The binder covers a largely loop-built surface on a dehydratase from Pararhizobium mangrovi. One loop presents a methionine and a phenylalanine followed by two glycines, while neighboring loops and strands add a tyrosine and a mixture of charges. The binder is a 126-residue nanobody, numbered sequentially along its chain, as is the target.

Target sequence: MIDLESWFASGRRLRLGSRHFDEAEILSFARKYDPQRFDAEAARDTMFGGLCASGWHTTAAWMRANVDHWQARLAEARANGEAVPEFGPSPGFRELSWPRPVYAGETVTFHFAAIRSRALASRPGWHLMEHYGEGESEDGTLVMRFEGLFMVRP

Starting nanobody: QVQLVESGGGLVQAGGSLRLSCAASGRTSSIFIIGWFRQAQGKEREFVATIRWKNGNTYYTNSVKGRFTISRDDATNTVYLQMNSLKPEDTAIYYCAALVRTRIPGTRVAGWDVYWGQGTQVTVSS

Folding the sequences together gives this model.
């Protein structure tokens, strides 16, 4: 049985990777996945005129980085013959915020931080992991943050 | 606690040029993006041209592209708007504005405030 606190490095802020948000990518995402942002003139930053990524775009980029990170960790552990936890579904998230827009030409670095886990009495063998997801711009400010949940079997 | 002072407005004939200046003082290291806005009589204030403080990326409203150039002098913390090929529809009060990072005590989350200058009149006669 895997110690989830150790395996997820609870209390440490893990770097998941970075993403450069160029103009073509921002427009492609908005056109395909964020019709409210594409449909409204206010979806562009009309205040300062720059093209901004949707908050959902930055959050989706975090999710891509997160999946890639943990898939690489699982593959490494399996190649070394180590036991690995089983990832289950996410029942949701809370406190999602976008403290400032991400402008075209910015690079965002994504982080994961495990907070705590607890066993699920209704699902023997399963735990609920609480974590933060964060996106940080080059100037060190948060541009995306949420509290996430996912099920995991050690 | 950024102060912005505009200058350089005036009366000019169509086809002429003007250069606006915006001198920034105070906590200028906390500026993220700064630039020019304008408000014509009876209209809402609109974005004209802005520049990212650190990396120099520029943004322009479509009606001024190719005619206006925004620039920054790092030594003086002054932002310029070079306005060429001026048209009567460019007549407006021009404002300098900046998006400035603030600290929220007790957190790692930044706050953001917008600071405005008092404006300078540009009048383009036909």
């Amino acid at each position: 049985m895997i110690d989830l606190e150790s395996w997820f490095a609870s209390g440490r802020r893990l770097r998941l990777g970075s993403r450069h948000f160029d103009e073509a990518e921002i427009l492609s995402f908005a056109r395909k996945y964020d019709p409210q942002r594409f449909d409204a003139e206010a979806a562009r930053d009309t205040m300062f005129g720059g093209l901004c990524a949707s908050g959902w775009h930055t959050t989706a980029a975090w999710m891509r980085a997160n999946v890639d990170h943990w898939q690489a960790r699982l593959a490494e552990a399996r190649a070394n013959g180590e036991a690995v936890p089983e990832f289950g579904p996410s029942p949701g998230f809370r406190e999602l915020s976008w403290p400032r827009p991400v402008y075209a030409g910015e690079t965002v670095t994504f982080h994961f931080a495990a907070i705590r886990s607890r066993a699920l009495a209704s699902r023997p063998g399963w735990h609920l992991m609480e974590h933060y997801g964060e996106g940080e711009s080059e100037d060190g400010t948060l541009v995306m943050r949420f509290e996430g949940l996912f099920m995991v079997r050690p | 606690q950024v102060q912005l002072v505009e200058s350089g407005g005036g009366l000019v004939q169509a086809g002429g040029s003007l250069r606006l200046s915006c001198a920034a003082s105070g906590r200028t290291s906390s500026i993220f993006i700064i630039g020019w806005f304008r408000q014509a009589q009876g209209k809402e204030r609109e974005f004209v041209a802005t520049i990212r403080w650190k990396n120099g990326n520029t943004y322009y409203t479509n009606s001024v592209k190719g005619r206006f150039t925004i620039s920054r002098d790092d030594a003086t913390n002054t932002v310029y708007l070079q306005m060429n090929s001026l048209k009567p529809e460019d007549t407006a009060i021009y404002y300098c504005a900046a998006l400035v990072r603030t600290r929220i005590p007790g957190t790692r989350v930044a706050g953001w405030d917008v600071y405005w200058g008092q404006g300078t009149q540009v009048t383009v006669s036909s």

All structures and binding effects here come from computer prediction, not laboratory measurement. Each mutant is made from, and compared with, the baseline: the best design so far.

## Mutant 1: positions 32 and 57

Phe32 to Asn with Asn57 to Asp is predicted to weaken affinity. In CDR1, Phe32 lies against target Arg100, Tyr103 and Glu106, while Asn57 in CDR2 only grazes target Ala104. Losing the ring may be costly, but the mutant has no reliable pose, and neither substitution is tested alone.

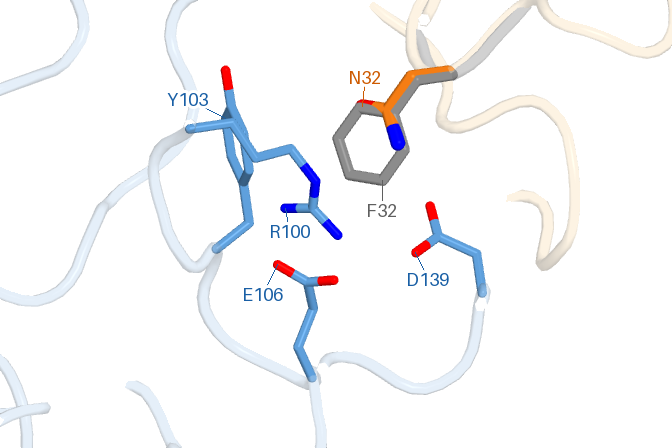
Phe32 to Asn, overlaid on the baseline pose near target Arg100, Tyr103 and Glu106, with the old side chain gray, the new orange and the target blue. Each close-up shows one of several predicted models, with close polar atoms joined by dashes; only those that persist from model to model count as bonds in the text.

## Mutant 2: position 98

Once Ala98 to Val is in the sequence, predicted affinity is lower. This CDR3 alanine just brushes target Phe48. Valine may crowd its surroundings, though the model cannot place the mutant confidently.

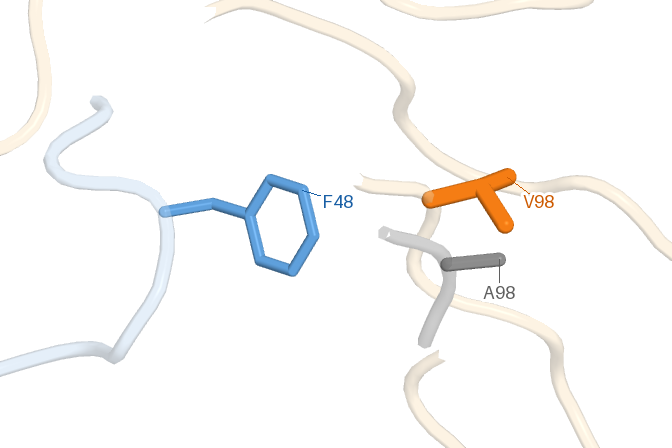
Ala98 to Val beside target Phe48.

## Mutant 3: positions 32 and 101

With Phe32 to Met and Arg101 to Asn, the modelled interaction weakens. Besides the Phe32 ring, this removes a CDR3 arginine that hydrogen-bonds to the backbone of target Asp139 and rests on target Thr141. The new pose is uncertain, and either change could be responsible.

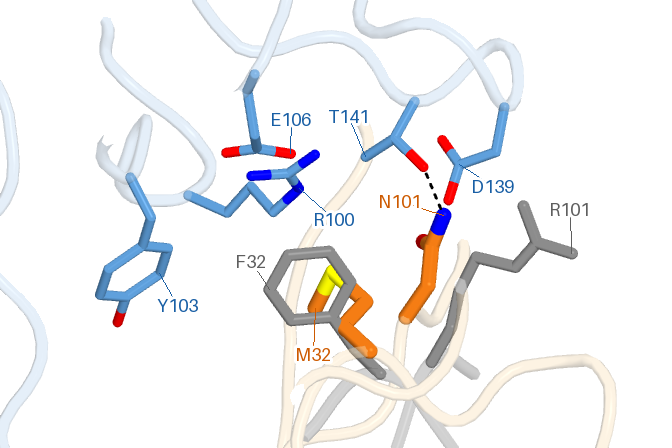
Phe32 to Met and Arg101 to Asn, with target Arg100, Tyr103, Asp139 and Thr141.

## Mutant 4: position 101

Compared with the baseline, the binder carrying Arg101 to Leu shows a predicted gain in affinity. Leucine gives up the arginine's contacts and settles against target Arg100, plausibly suiting it better than another positive charge. Binder Arg108 also gains a salt bridge to target Glu136, and binder Ile33 and Ala97 reach target Tyr103 and Phe48 respectively, although binder Trp112 leaves target Thr141. Leu101 is carried forward.

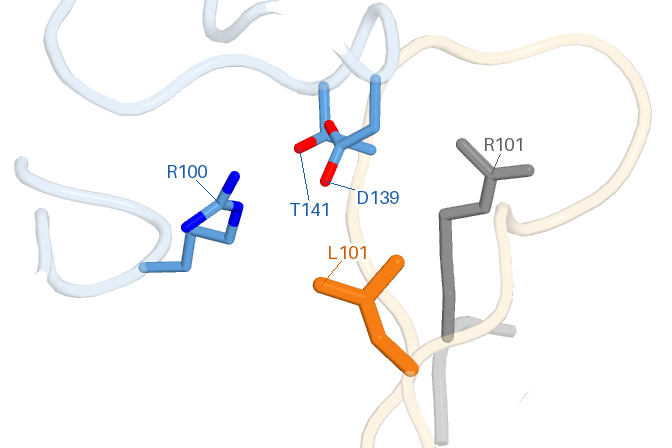
Arg101 to Leu among target Arg100, Asp139 and Thr141.

## Mutant 5: position 99

With Leu99 to Phe, the binder falls far below the baseline in prediction. Leu99, in CDR3, sits against target Phe48. A rigid ring may not fit there, but no dependable pose is available to confirm this.

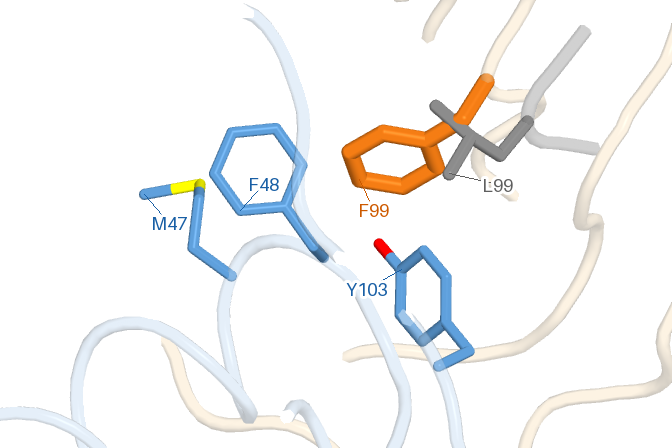
Leu99 to Phe near target Met47, Phe48 and Tyr103.

## Mutant 6: positions 59 and 108

Tyr59 to Glu with Arg108 to Glu sharply weakens predicted affinity. In CDR2, Tyr59 covers target Gly49 and Gly50. In CDR3, Arg108 bridges to target Glu134 and Glu136 and pairs backbones with target Leu142, despite lying near target Arg13 and Arg145. The mutant's placement is unresolved, but charge reversal beside two glutamates and loss of the ring are both plausible costs.

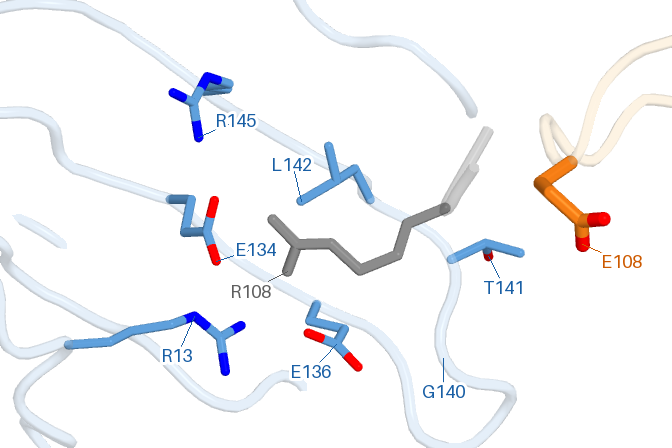
Arg108 to Glu, overlaid on the baseline pose near target Glu134, Glu136 and Leu142.

## Mutant 7: positions 101 and 114

Once Leu101 to Tyr and Val114 to Asp are present, expected affinity is much lower. Leu101 contacts target Arg100, and Val114 in CDR3 contacts target Phe48. A carboxylate is a poor partner for that nonpolar ring, although tyrosine may also contribute and no trustworthy pose emerges.

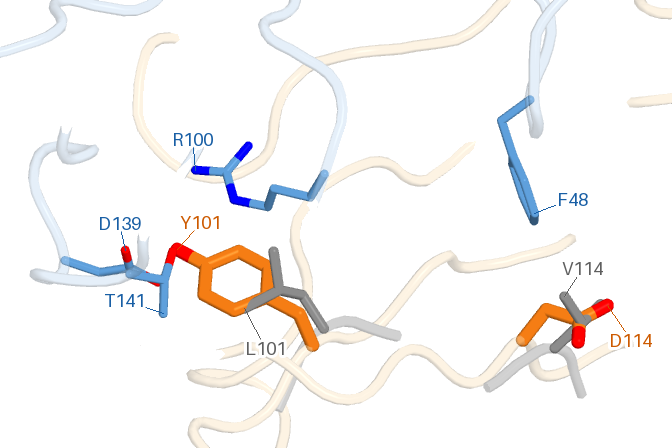
Leu101 to Tyr and Val114 to Asp, with target Phe48, Arg100 and Asp139.

## Mutant 8: positions 59 and 98

Introducing Tyr59 to Arg and Ala98 to Ile greatly weakens the computed interaction, leaving the pose in doubt. The ring over the target glycines disappears, and position 98 grows beside target Phe48. Crowding would agree with the earlier valine result, but the effects cannot be separated.

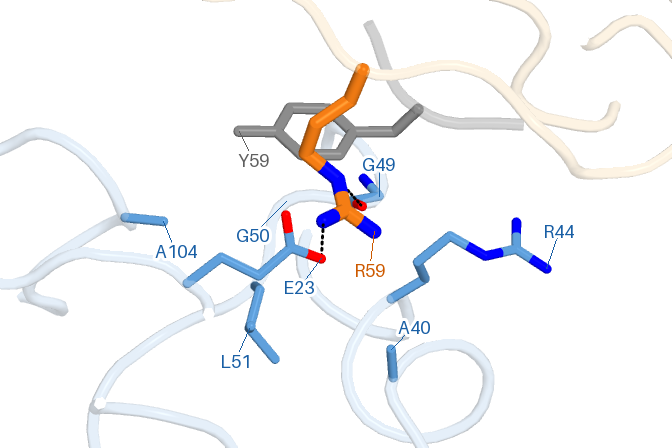
Tyr59 to Arg near target Gly49, Gly50 and Leu51.

## Mutant 9: positions 103 and 108

The binder carrying Arg103 to His and Arg108 to Asn shows a large predicted loss of affinity. Binder Arg103, in CDR3, only skims target Asp139, Gly140 and Thr141, whereas Arg108 makes two salt bridges that neutral asparagine cannot. Their loss is a reasonable suspect, though the mutant is not reliably positioned.

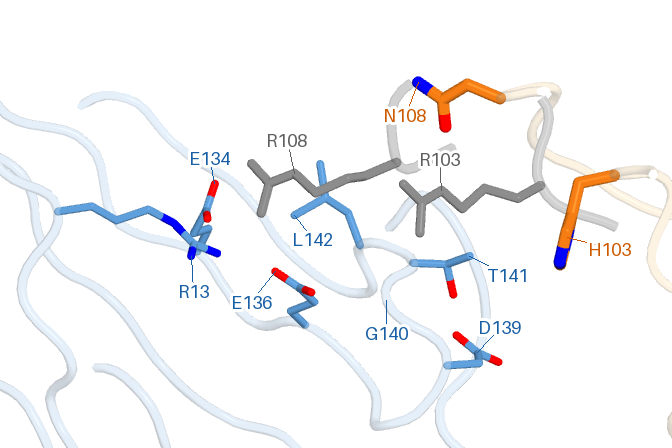
Arg103 to His and Arg108 to Asn, overlaid on the baseline pose near target Glu134, Glu136 and Asp139.

## Mutant 10: positions 50 and 59

With Thr50 to Ser and Tyr59 to Trp, the binder is predicted to outperform the baseline. Serine, in CDR2, keeps threonine's packing and hydrogen bond to the backbone of target Phe48. Tryptophan covers the same target glycines, whose exposed backbone may suit a broader ring. Binder Asn55 and Arg103 gain hydrogen bonds to the backbones of target Gly105 and Gly140, respectively. Both substitutions enter the baseline, sharing the credit.

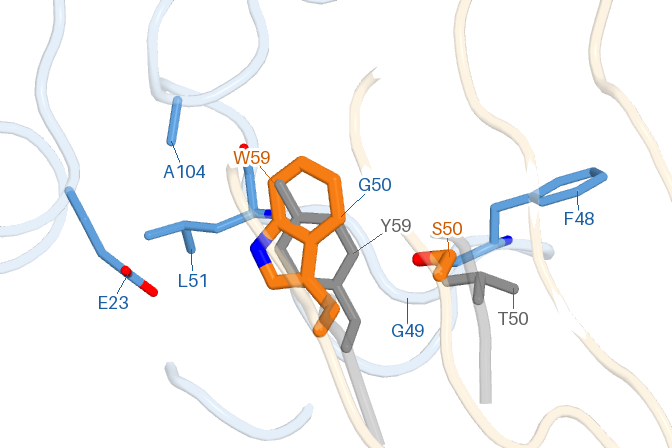
Thr50 to Ser and Tyr59 to Trp along target Phe48, Gly49 and Gly50.

## Mutant 11: positions 98 and 99

Ala98 to Phe with Leu99 to Val greatly reduces predicted affinity. Phe98 still only brushes target Phe48, and Val99 still packs against it. However, binder Leu101 loses a contact it now makes with target Asp139, and binder Arg103 loses its bond to target Gly140, suggesting a disturbance along CDR3.

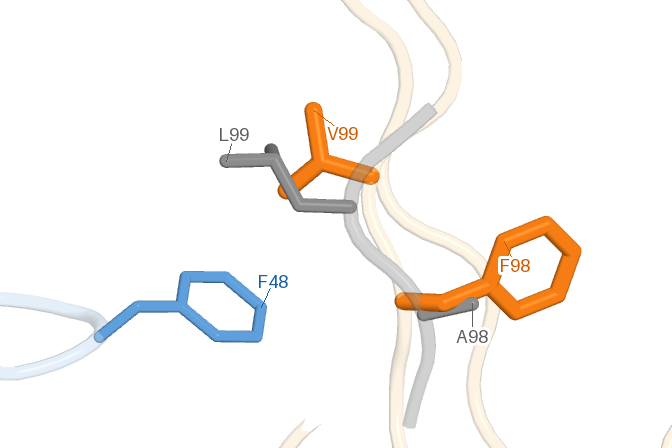
Ala98 to Phe and Leu99 to Val beside target Phe48.

## Mutant 12: positions 32 and 59

Once Phe32 to His and Trp59 to Tyr are in place, modelled affinity is far lower. Histidine keeps target Tyr103 but loses target Glu106, while tyrosine still covers the glycines. Binder Asn55 loses its hydrogen bond and Leu101 leaves target Asp139. A new salt bridge from binder Lys54 to target Glu138 apparently fails to compensate.

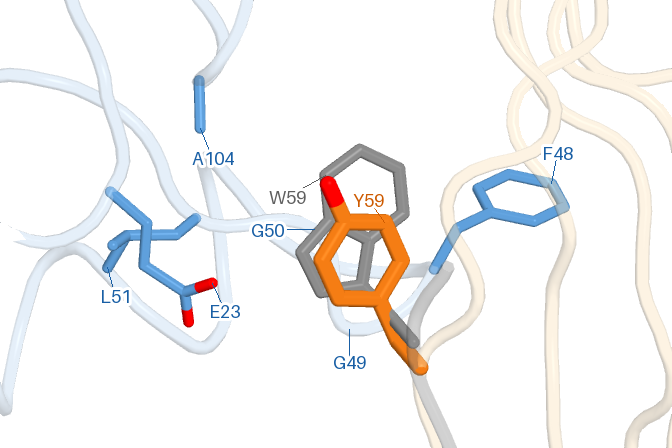
Trp59 to Tyr over target Gly49 and Gly50.

## Mutant 13: positions 52 and 99

With Arg52 to Met and Leu99 to Lys, the predicted interaction strengthens. In CDR2, methionine trades a salt bridge to target Glu106 for packing against that residue and target Tyr103. Lysine retains contact with target Phe48 while adding a salt bridge to target Asp45 and a hydrogen bond to target Tyr103. Its flexible hydrocarbon stem and charged tip seem suited to this mixed site. Neither substitution is isolated, and both are kept.

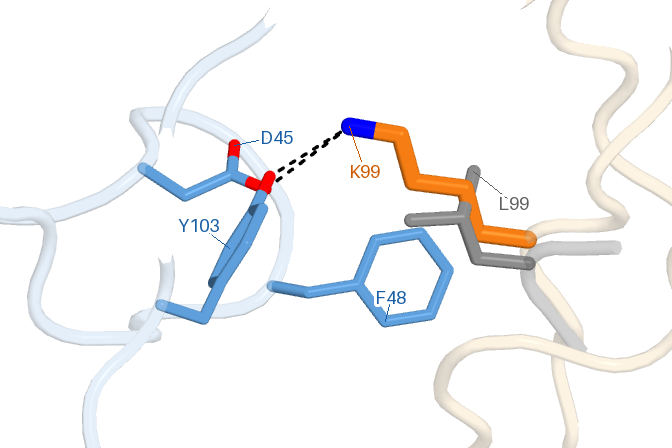
Leu99 to Lys among target Asp45, Phe48 and Tyr103.

## Mutant 14: position 114

Relative to the baseline, Val114 to Phe brings essentially no change in predicted affinity. Both side chains lie against target Met47 and Phe48, so extra nonpolar bulk seems tolerated without benefit. Valine stays.

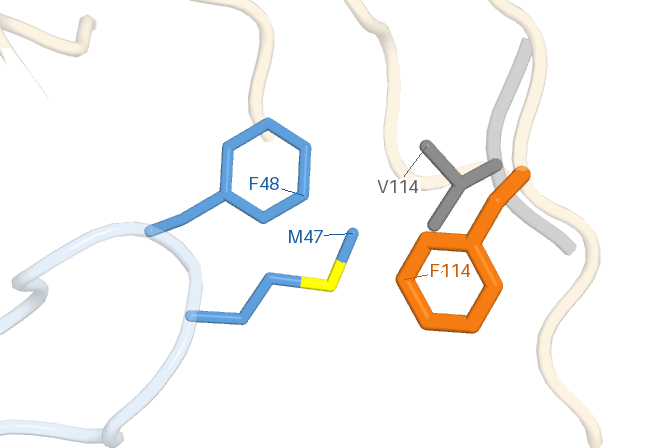
Val114 to Phe against target Met47 and Phe48.

## Mutant 15: positions 35 and 54

With Gly35 to Met and Lys54 to Tyr, the binder is computed to do far worse than the baseline. CDR1 position 35 goes from grazing target Phe48 to packing against target Gly49. CDR2 position 54, previously without a steady partner, hydrogen-bonds to target Glu106 and touches target Glu138 and Asp139. Yet the pose shifts, pulling binder Ile33 off target Phe48 and binder Phe37 off target Met47. The new contacts may cost the established fit.

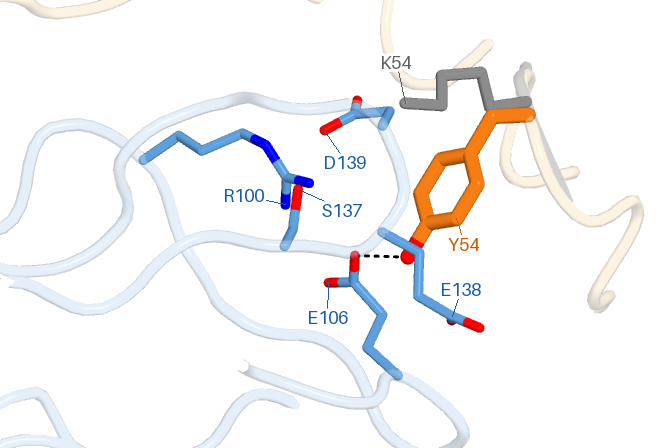
Lys54 to Tyr near target Glu106, Glu138 and Asp139, with the old binder overlaid on the new pose.

## Mutant 16: positions 103 and 108

Arg103 to Lys with Arg108 to Asn severely weakens predicted affinity. Neither new residue holds a steady target contact. Binder position 103 loses its hydrogen bond to the target Asp139 backbone, and position 108 loses both salt bridges and its pairing with target Leu142. This stretch of CDR3 appears to let go.

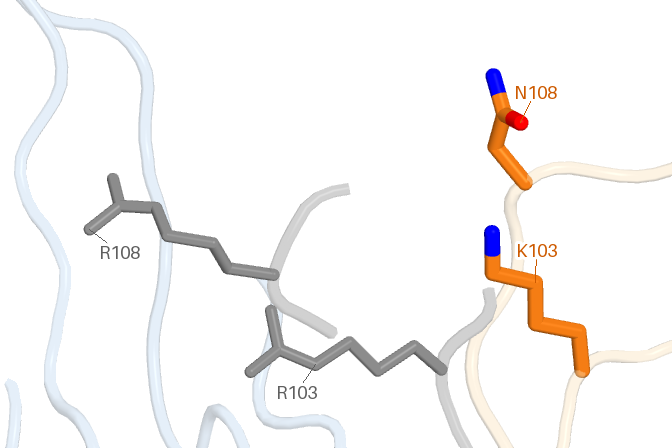
Arg103 to Lys and Arg108 to Asn, with the old binder overlaid on the new pose and no target residue close enough to draw.

## The resulting design

Mutant 13 is the best overall, carrying Ser50, Met52, Trp59, Lys99 and Leu101. It is predicted to bind far better than the starting nanobody, with a confidently modelled interface.

Final sequence: QVQLVESGGGLVQAGGSLRLSCAASGRTSSIFIIGWFRQAQGKEREFVASIMWKNGNTWYTNSVKGRFTISRDDATNTVYLQMNSLKPEDTAIYYCAAKVLTRIPGTRVAGWDVYWGQGTQVTVSS

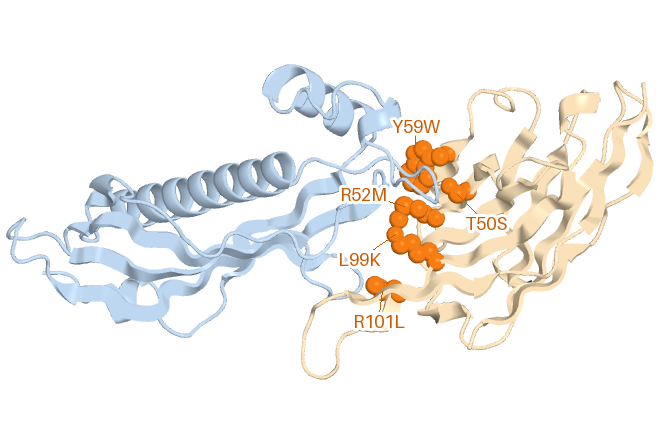
The final complex, with the target pale blue, the binder pale orange and side chains that differ from the start as orange spheres.

## What this target wants

The predictions favor a mostly nonpolar enclosure for target Met47 and Phe48, built from binder Ile33, Val114 and framework residues Phe37, Phe47 and Trp116. Binder Ser50 hydrogen-bonds to that loop's backbone, and Trp59 spreads over its glycines.

Around target Tyr103, the favored combination is an aromatic ring at binder position 32, methionine at 52 and lysine at 99, which also reaches target Asp45. Further along CDR3, leucine is preferred to arginine at 101, while arginines at 103 and 108 hold the backbone around target Asp139 and the charges of target Glu134 and Glu136.

The predictions argue against enlarging binder Ala98 or placing phenylalanine at 99. Replacing binder Phe32 or Arg108, charging 59 or 114, and enlarging Gly35 also look unfavorable, although those warnings rest on paired substitutions.